# A nanobody on an excisionase-family DNA-binding domain

The surface covered by this nanobody has three parts: a helical face rich in leucine and tryptophan, a short loop beside it, and a strand at the end of the chain. It belongs to an excisionase-family DNA-binding protein from Caldicellulosiruptor acetigenus, whose sequence here may represent only one domain. Binding is not measured; every outcome is computed by scoring the interface of a predicted complex.

Target sequence: MEIINLQKQREKIKRATYNIEEIAKLLGVSYKLASKLVHSKGFPKIQIGRRILVPKDLFWDWLKTNPEIKI

Starting nanobody: QVQLQESGGGLVQPGGSLTLSCAASGYRPIIPMDGWFRQAPGKENEGVAAIYISEGKITYADSVKGRFTISRDNAKDTVYLRMNSLKPEDTAIYYCASIVRKEKNSKIKFYWGQGTQVTVSS

Here is the predicted structure of the unmutated complex.
């Protein structure tokens, strides 16, 4: 029960977030540009060690505010 | 300052066609990407199609390849999405989006339209 629940929780987190590669594909930009965007101040992200996860709902809500990012 | 206005949505039967338009106004000197996104009720946002103007590359979501065509009229500063062989699964609010850059290595500004509803009833 608990081991199975942990695996299901990890899979839900993966489905609830984008990584940088997925952001690049979604926005249709190079990985290099997507990385600059995601690392910039104000971009909606969660940093876990060396990984950056982008909450899907936060990303879309943020994008609809017509944000400006200095790169 | 930059505004994106979608139009052309509506109700169609399965197998039907629609063409969406996104008219842009305002100063857009460098446009790395124009694209279409959609969100169906209870579903995640999905990228549908994009044009990378400097690369001359076009991409589509797998779910729409062969049925949807993105194009751009530079003179009118308008992006189109021609949607053929529509399915109930294509029912969503469709948004146009643009990434604009003033100069190389400068600020990037994202623009997002208001959305237009497409309904494909079975």
């Amino acid at each position: 029960m608990e081991i199975i629940n942990l695996q299901k929780q990890r899979e839900k987190i993966k489905r609830a977030t984008y990584n940088i590669e997925e952001i690049a594909k979604l926005l249709g930009v190079s990985y290099k540009l997507a990385s600059k965007l995601v690392h910039s101040k104000g971009f909606p992200k969660i940093q876990i060690g060396r990984r950056i996860l982008v909450p899907k709902d936060l990303f879309w809500d943020w994008l609809k505010t017509n944000p400006e990012i200095k790169i | 300052q930059v505004q994106l206005q979608e139009s052309g949505g509506g109700l169609v039967q399965p197998g039907g066609s629609l063409t969406l338009s996104c008219a842009a106004s305002g100063y857009r000197p460098i446009i790395p990407m124009d694209g279409w996104f959609r969100q169906a009720p209870g579903k995640e946002n999905e990228g549908v199609a994009a044009i990378y103007i400097s690369e001359g590359k076009i991409t589509y979501a797998d779910s729409v390849k062969g049925r949807f065509t993105i194009s751009r009229d530079n003179a009118k500063d308008t992006v189109y999405l021609r949607m053929n062989s529509l399915k109930p699964e294509d029912t969503a609010i469709y948004y146009c989006a643009s990434i604009v850059r003033k100069e190389k290595n400068s600020k990037i500004k994202f623009y997002w339209g208001q959305g237009t509803q497409v309904t494909v009833s079975s």

Numbering runs sequentially along each chain and follows no antibody scheme. At the start, the binder's CDR3 runs along target Asn66 to Ile71, framework residues lie against target Trp60 and its neighbors, and CDR1 and CDR2 approach target Leu27 and Gly28. Each trial alters the best design so far, called the reference.

## CDR3 and the C-terminal strand

The first trial changes lysine 107 to methionine in CDR3, and the design scores level with the reference. Lysine lies against target Glu68 and Lys70 and forms a salt bridge with the glutamate. Methionine gives up that bridge but adds contact with target Ile69, while some packing shifts elsewhere. The effects may cancel, and lysine stays.

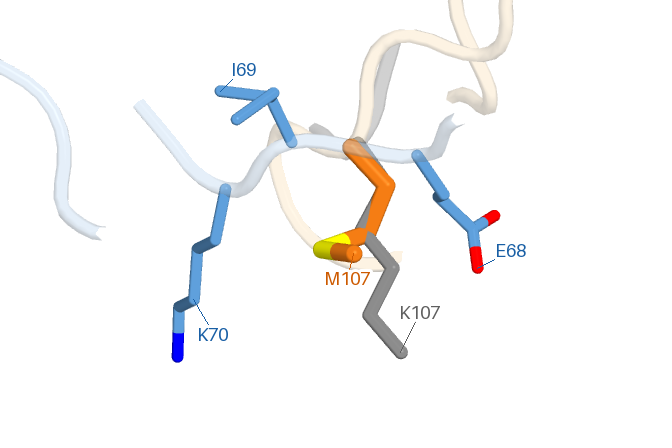
Lysine 107 to methionine beside Glu68, Ile69 and Lys70, with the old side chain gray, the new one orange and target residues blue. The close-ups each come from a single predicted structure, whose polar contacts are dashed; some don't hold up in repeat predictions, and the text doesn't count them.

Next come methionine 33 to serine in CDR1, with asparagine 105 to arginine and serine 106 to glycine in CDR3. Together they give a predicted gain and become the reference. Position 33 stops packing against target Leu27, Arg105 grazes target Lys70 where asparagine had no steady partner, and binder Lys107 loses its salt bridge. Gly106 makes a backbone hydrogen bond with target Ile71, which serine only brushed. That bond may secure the end of the strand, but no single change can take the credit.

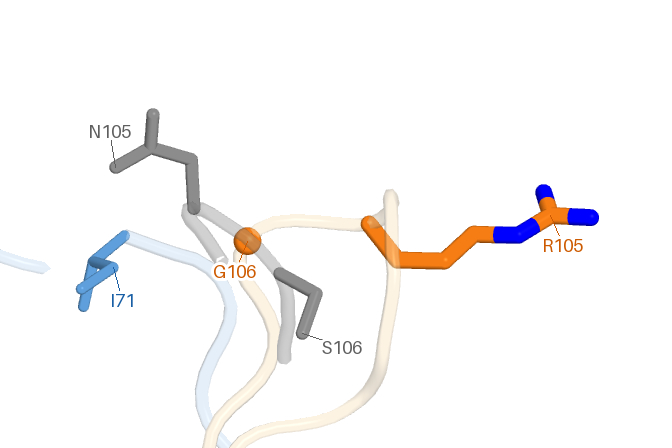
Serine 106 to glycine and asparagine 105 to arginine, with target Ile71.

Changing arginine 101 to isoleucine in CDR3 brings a large predicted loss. Arginine only skims target Leu33, and the variant cannot be placed reliably on the target. So slight a contact does not explain the result; arginine may help shape the binder's loop, and it is kept.

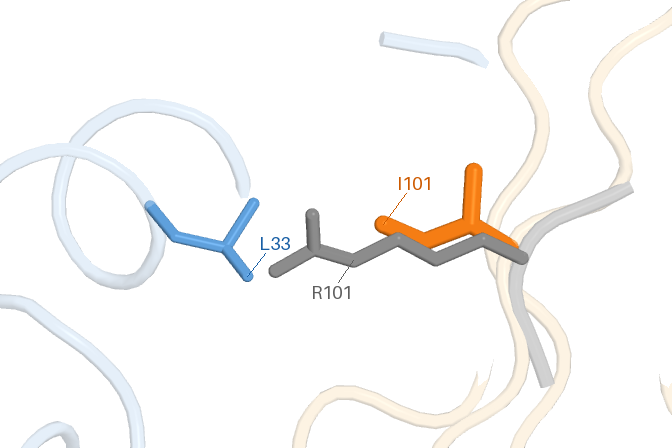
Arginine 101 to isoleucine near target Leu33.

A trial within CDR3 combines lysine 102 to arginine, isoleucine 108 to leucine and lysine 109 to tyrosine. It scores far below the reference. Before the changes, Lys102 forms a salt bridge with target Glu68, and Lys109 lies along that residue and bonds to the backbone of target Asn66. Ile108 packs against target Leu37 and Ile71 and pairs its backbone with target Ile69. Afterward the model finds no dependable binding position. Losing a positive charge near the glutamate, or a branched residue suited to strands, could be responsible. All three changes are dropped.

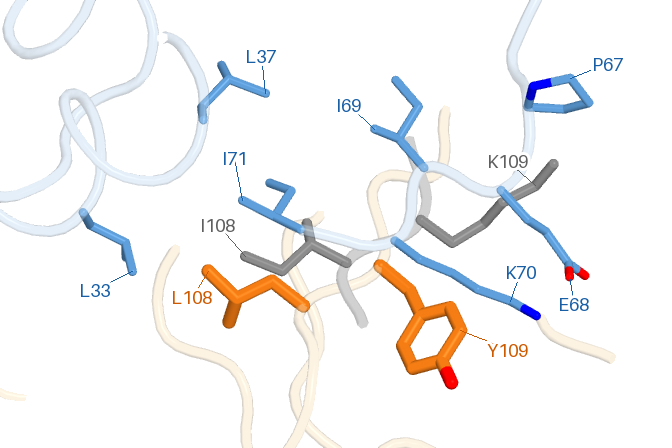
Isoleucine 108 to leucine and lysine 109 to tyrosine, with target Leu33, Leu37 and Pro67 through Ile71.

Lysine 107 to methionine is tried again on the current reference, and this time the calculation favors it. Here the lysine merely rests on target Glu68, whose salt bridge is with binder Lys102. Methionine spreads across target Glu68, Ile69 and Lys70. With no ion pair left to sacrifice, an uncharged chain plausibly suits the exposed face of the strand better. Met107 is carried forward.

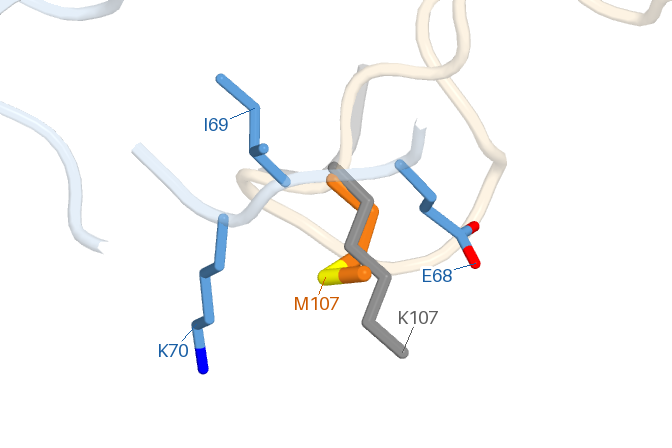
Lysine 107 to methionine against target Glu68, Ile69 and Lys70.

## The CDR2 rim and the helical face

With lysine 57 changed to glutamate in CDR2, the nanobody is much less likely to bind, by the model. Neither side chain has a steady partner on the target, so the contacts offer no explanation. The charge reversal may act indirectly, and it is not adopted.

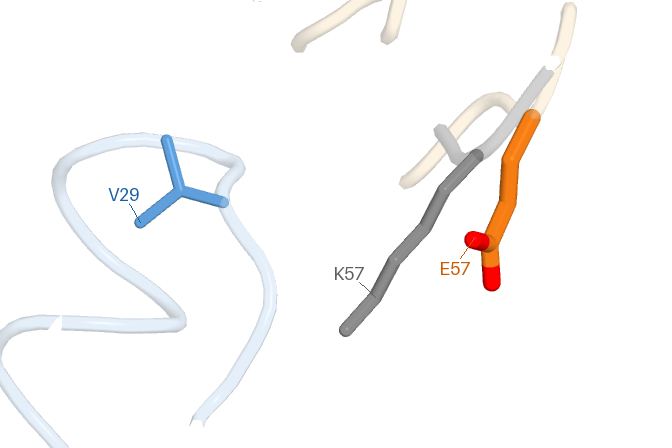
Lysine 57 to glutamate, with target Val29.

Phenylalanine 110 to asparagine, near the end of CDR3, is strongly disfavored by the calculation. The ring sits among target Leu27, Leu37, Trp62, Leu63, Pro67 and Ile69, while its backbone bonds to Pro67. The asparagine variant yields no trustworthy complex. A small polar amide is probably a poor filling for this hydrophobic pocket, and phenylalanine remains.

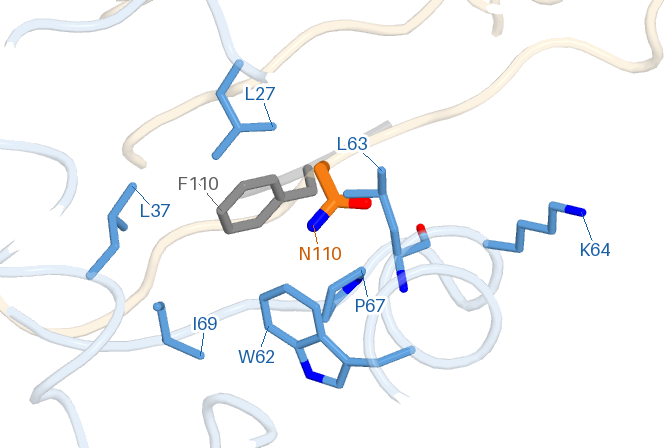
Phenylalanine 110 to asparagine, laid onto the earlier design's pose, with target Leu27, Leu37, Trp62, Leu63, Lys64, Pro67 and Ile69.

Another CDR3 trial joins glycine 106 to leucine, phenylalanine 110 to isoleucine and tyrosine 111 to aspartate. This design is predicted to bind far more weakly. Leu106 keeps the backbone bond to target Ile71, and Asp111, like tyrosine, hardly meets target Asn66. Ile110 still touches target Trp62, Leu63 and Pro67 but no longer reaches Leu27, Leu37 or Ile69. Binder Ile108 shifts from target Leu37 to Leu33, and binder Ser33 loses a hydrogen bond. An underfilled pocket is a plausible cause, though the changes cannot be separated, and none is kept.

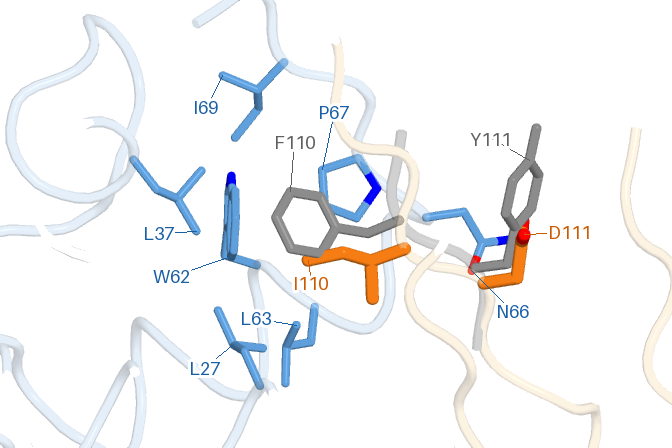
Phenylalanine 110 to isoleucine and tyrosine 111 to aspartate, with target Leu27, Leu37, Trp62, Leu63, Asn66, Pro67 and Ile69.

## Backbone bonds and neighboring side chains

Serine 33 to glycine in CDR1 scores below the reference. In the current complex, serine hydrogen-bonds to the backbone of target Leu27, whereas glycine makes no lasting contact. The small hydroxyl side chain appears useful at this helix end, and it stays.

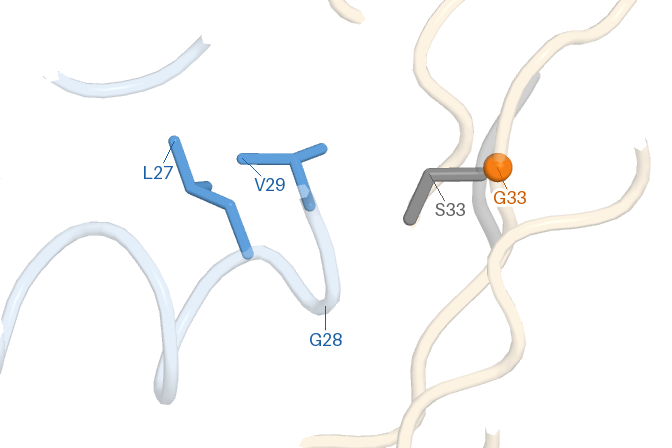
Serine 33 to glycine beside target Leu27, Gly28 and Val29.

The calculation gives a large predicted loss for phenylalanine 110 to alanine. Alanine retains the backbone bond and packing with target Pro67 but loses the ring's other partners in the pocket. Backbone pairing alone seems unable to make up for the empty space, and the reference stands.

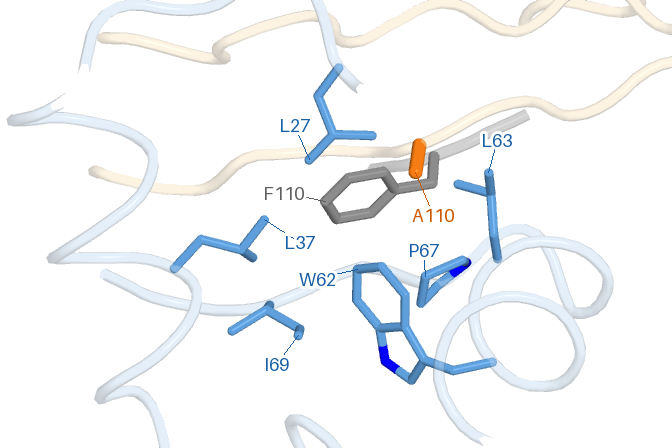
Phenylalanine 110 to alanine, with target Leu27, Leu37, Trp62, Leu63, Pro67 and Ile69.

One position along, tyrosine 111 to glycine makes binding much less likely, by the model. Both residues only graze target Asn66, although binder Lys109 stops packing against it in the variant. These small differences hardly account for the outcome. Glycine may loosen the base of CDR3, so the retained tyrosine could have a structural role.

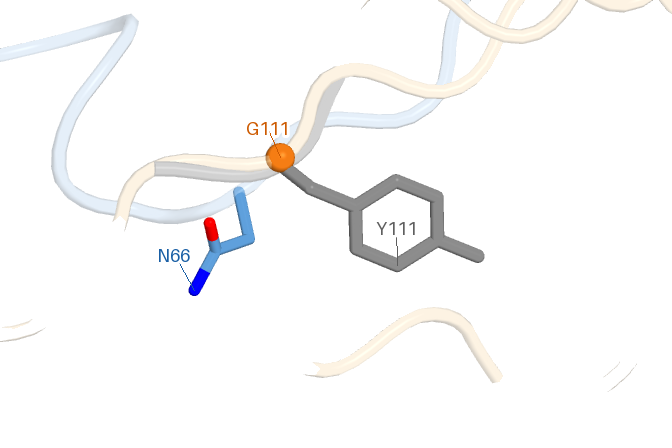
Tyrosine 111 to glycine near target Asn66.

Glycine 106 to alanine produces neither a predicted gain nor a loss. Both residues make the backbone bond with target Ile71, which suggests that this CDR3 position has room for a methyl group. Glycine is left in place.

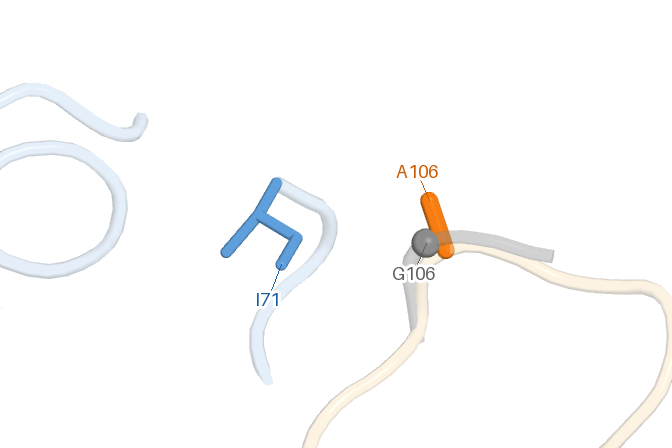
Glycine 106 to alanine beside target Ile71.

## The Gly28 loop and the adjoining CDR3 site

Two CDR2 changes, alanine 50 to phenylalanine and tyrosine 52 to methionine, are tried with tyrosine 111 to proline in CDR3. The calculation strongly disfavors the set. Phe50 packs against target Leu26, Leu27 and Gly28, which alanine only skims. Met52 keeps tyrosine's contacts with target Gly28 and Val29 but loses Ser30, and position 111 stays marginal to target Asn66.

Along CDR3, the salt bridge to target Glu68 passes from Lys102 to Lys109, and hydrogen bonds to the backbones of target Asn66 and Ile71 disappear. Proline may distort the loop, but the CDR2 changes could also contribute. The set is discarded.

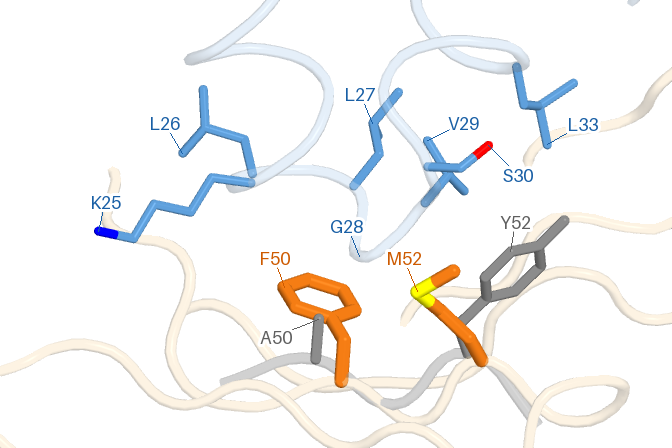
Tyrosine 52 to methionine and alanine 50 to phenylalanine, with target Lys25 through Ser30 and Leu33.

Tyrosine 52 to phenylalanine, made alone, scores about even with the reference. Either ring covers target Gly28, Val29 and Ser30. The flat aromatic face seems to supply the contact, with little need for the hydroxyl, and tyrosine is retained.

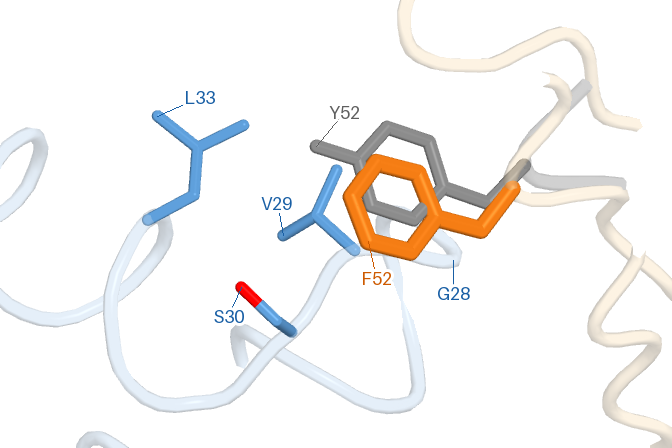
Tyrosine 52 to phenylalanine, with target Gly28, Val29, Ser30 and Leu33.

Back in CDR3, methionine 107 to isoleucine leaves predicted binding essentially unchanged. Isoleucine lies against target Glu68 and Lys70 but lacks methionine's contact with Ile69. That contact therefore looks dispensable, and nonpolar character may matter more than exact shape. Methionine stays.

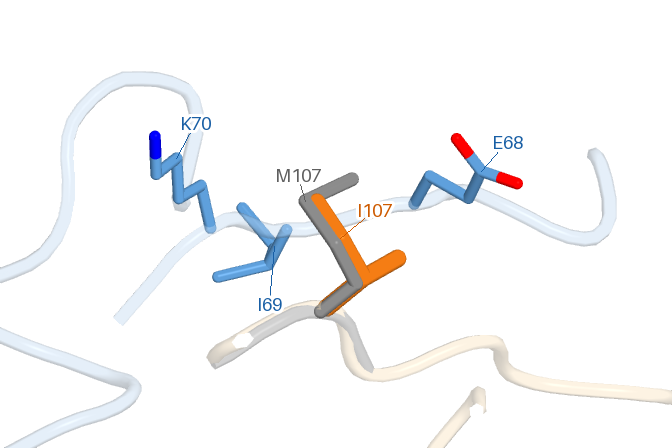
Methionine 107 to isoleucine, with target Glu68, Ile69 and Lys70.

With alanine 50 changed to tryptophan in CDR2, the design is predicted to bind more weakly. Tryptophan turns alanine's faint contacts with target Leu26, Leu27 and Gly28 into packing and adds a hydrogen bond to the Leu26 backbone. The added contacts do not explain a loss, though a bulky ring may strain the surrounding fit. Alanine is kept.

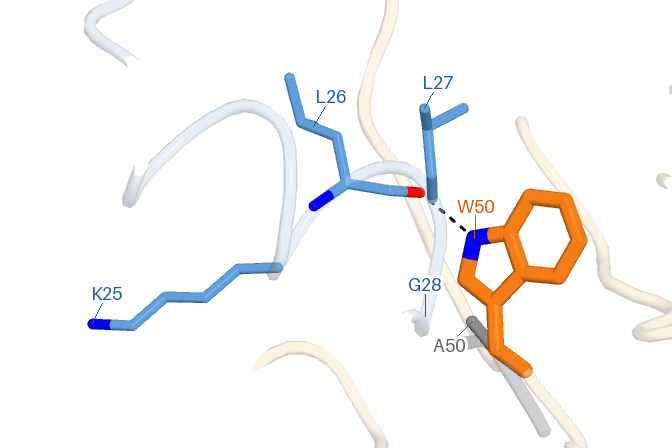
Alanine 50 to tryptophan against target Lys25, Leu26, Leu27 and Gly28.

Proline 32 to isoleucine in CDR1 scores above the reference. Proline has no steady target contact, while isoleucine reaches target Leu33, on the helix after the loop. Pairing these aliphatic side chains probably extends the buried hydrophobic surface. This design becomes the reference.

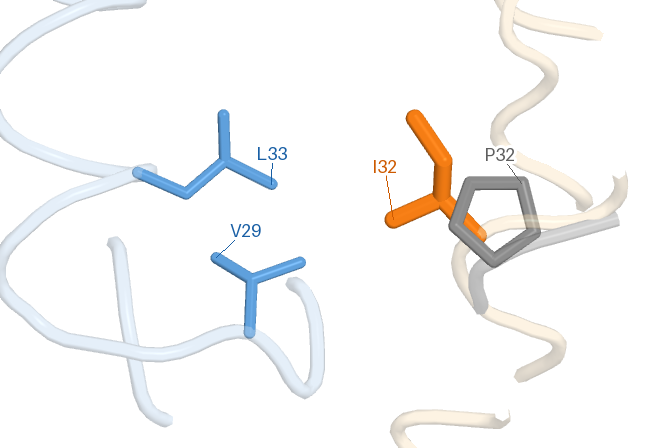
Proline 32 to isoleucine, with target Val29 and Leu33.

Phenylalanine 110 to valine in CDR3 gives a predicted loss. Valine keeps the backbone bond to target Pro67 and packs against Leu63 and Pro67, but falls short of Leu27, Leu37, Trp62 and Ile69. Elsewhere, binder Asn45 gains a hydrogen bond to target Lys64, and binder Ile108 packs on target Ile69. These additions apparently cannot offset a partly empty pocket, and phenylalanine is retained.

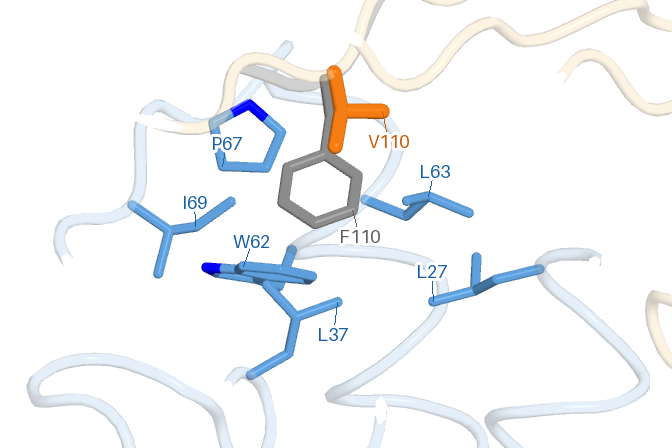
Phenylalanine 110 to valine, with target Leu27, Leu37, Trp62, Leu63, Pro67 and Ile69.

## The interface as a whole

The best design carries Ile32, Ser33, Arg105, Gly106 and Met107. It scores far above the starting nanobody, and its interface is predicted with confidence.

Final nanobody: QVQLQESGGGLVQPGGSLTLSCAASGYRPIIISDGWFRQAPGKENEGVAAIYISEGKITYADSVKGRFTISRDNAKDTVYLRMNSLKPEDTAIYYCASIVRKEKRGMIKFYWGQGTQVTVSS

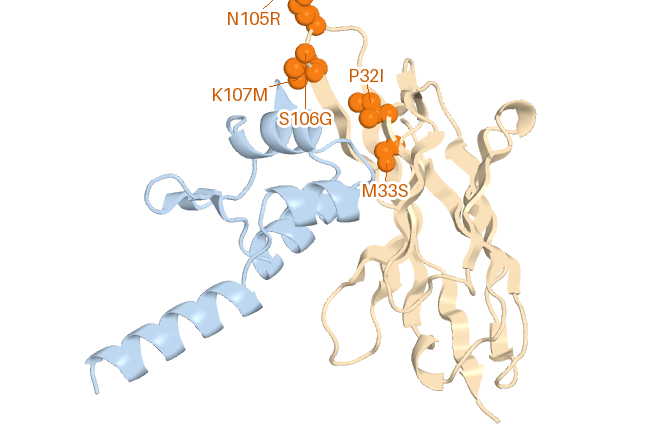
The final complex, with the target pale blue, the binder pale orange and side chains that differ from the start as orange spheres.

The predictions favor a binder that fills the target's hydrophobic pocket and pairs with its C-terminal strand. Phenylalanine at binder position 110 suits the pocket around target Leu27, Leu37, Trp62 and Leu63, and every smaller replacement tried is disfavored. Binder residues 106, 108 and 110 supply backbone bonds to target Ile71, Ile69 and Pro67. Glycine or alanine serves at 106, and methionine or isoleucine at 107, where binder Lys102 already pairs with target Glu68.

Around the target's Gly28 loop, the calculation favors binder isoleucine at 32, hydrogen-bonding serine at 33, small alanine at 50 and an aromatic ring at 52. Framework Phe37, Asn45 and Trp112 cover target Trp60, and framework Glu44 pairs with target Lys56, though no trial tests these positions.

The predictions argue against shrinking the binder's ring at 110, adding bulk at 50, reversing the charge at 57, or altering 102, 108 and 109 together as tried here. They also favor keeping binder Arg101 and Tyr111, despite how little those residues touch the target.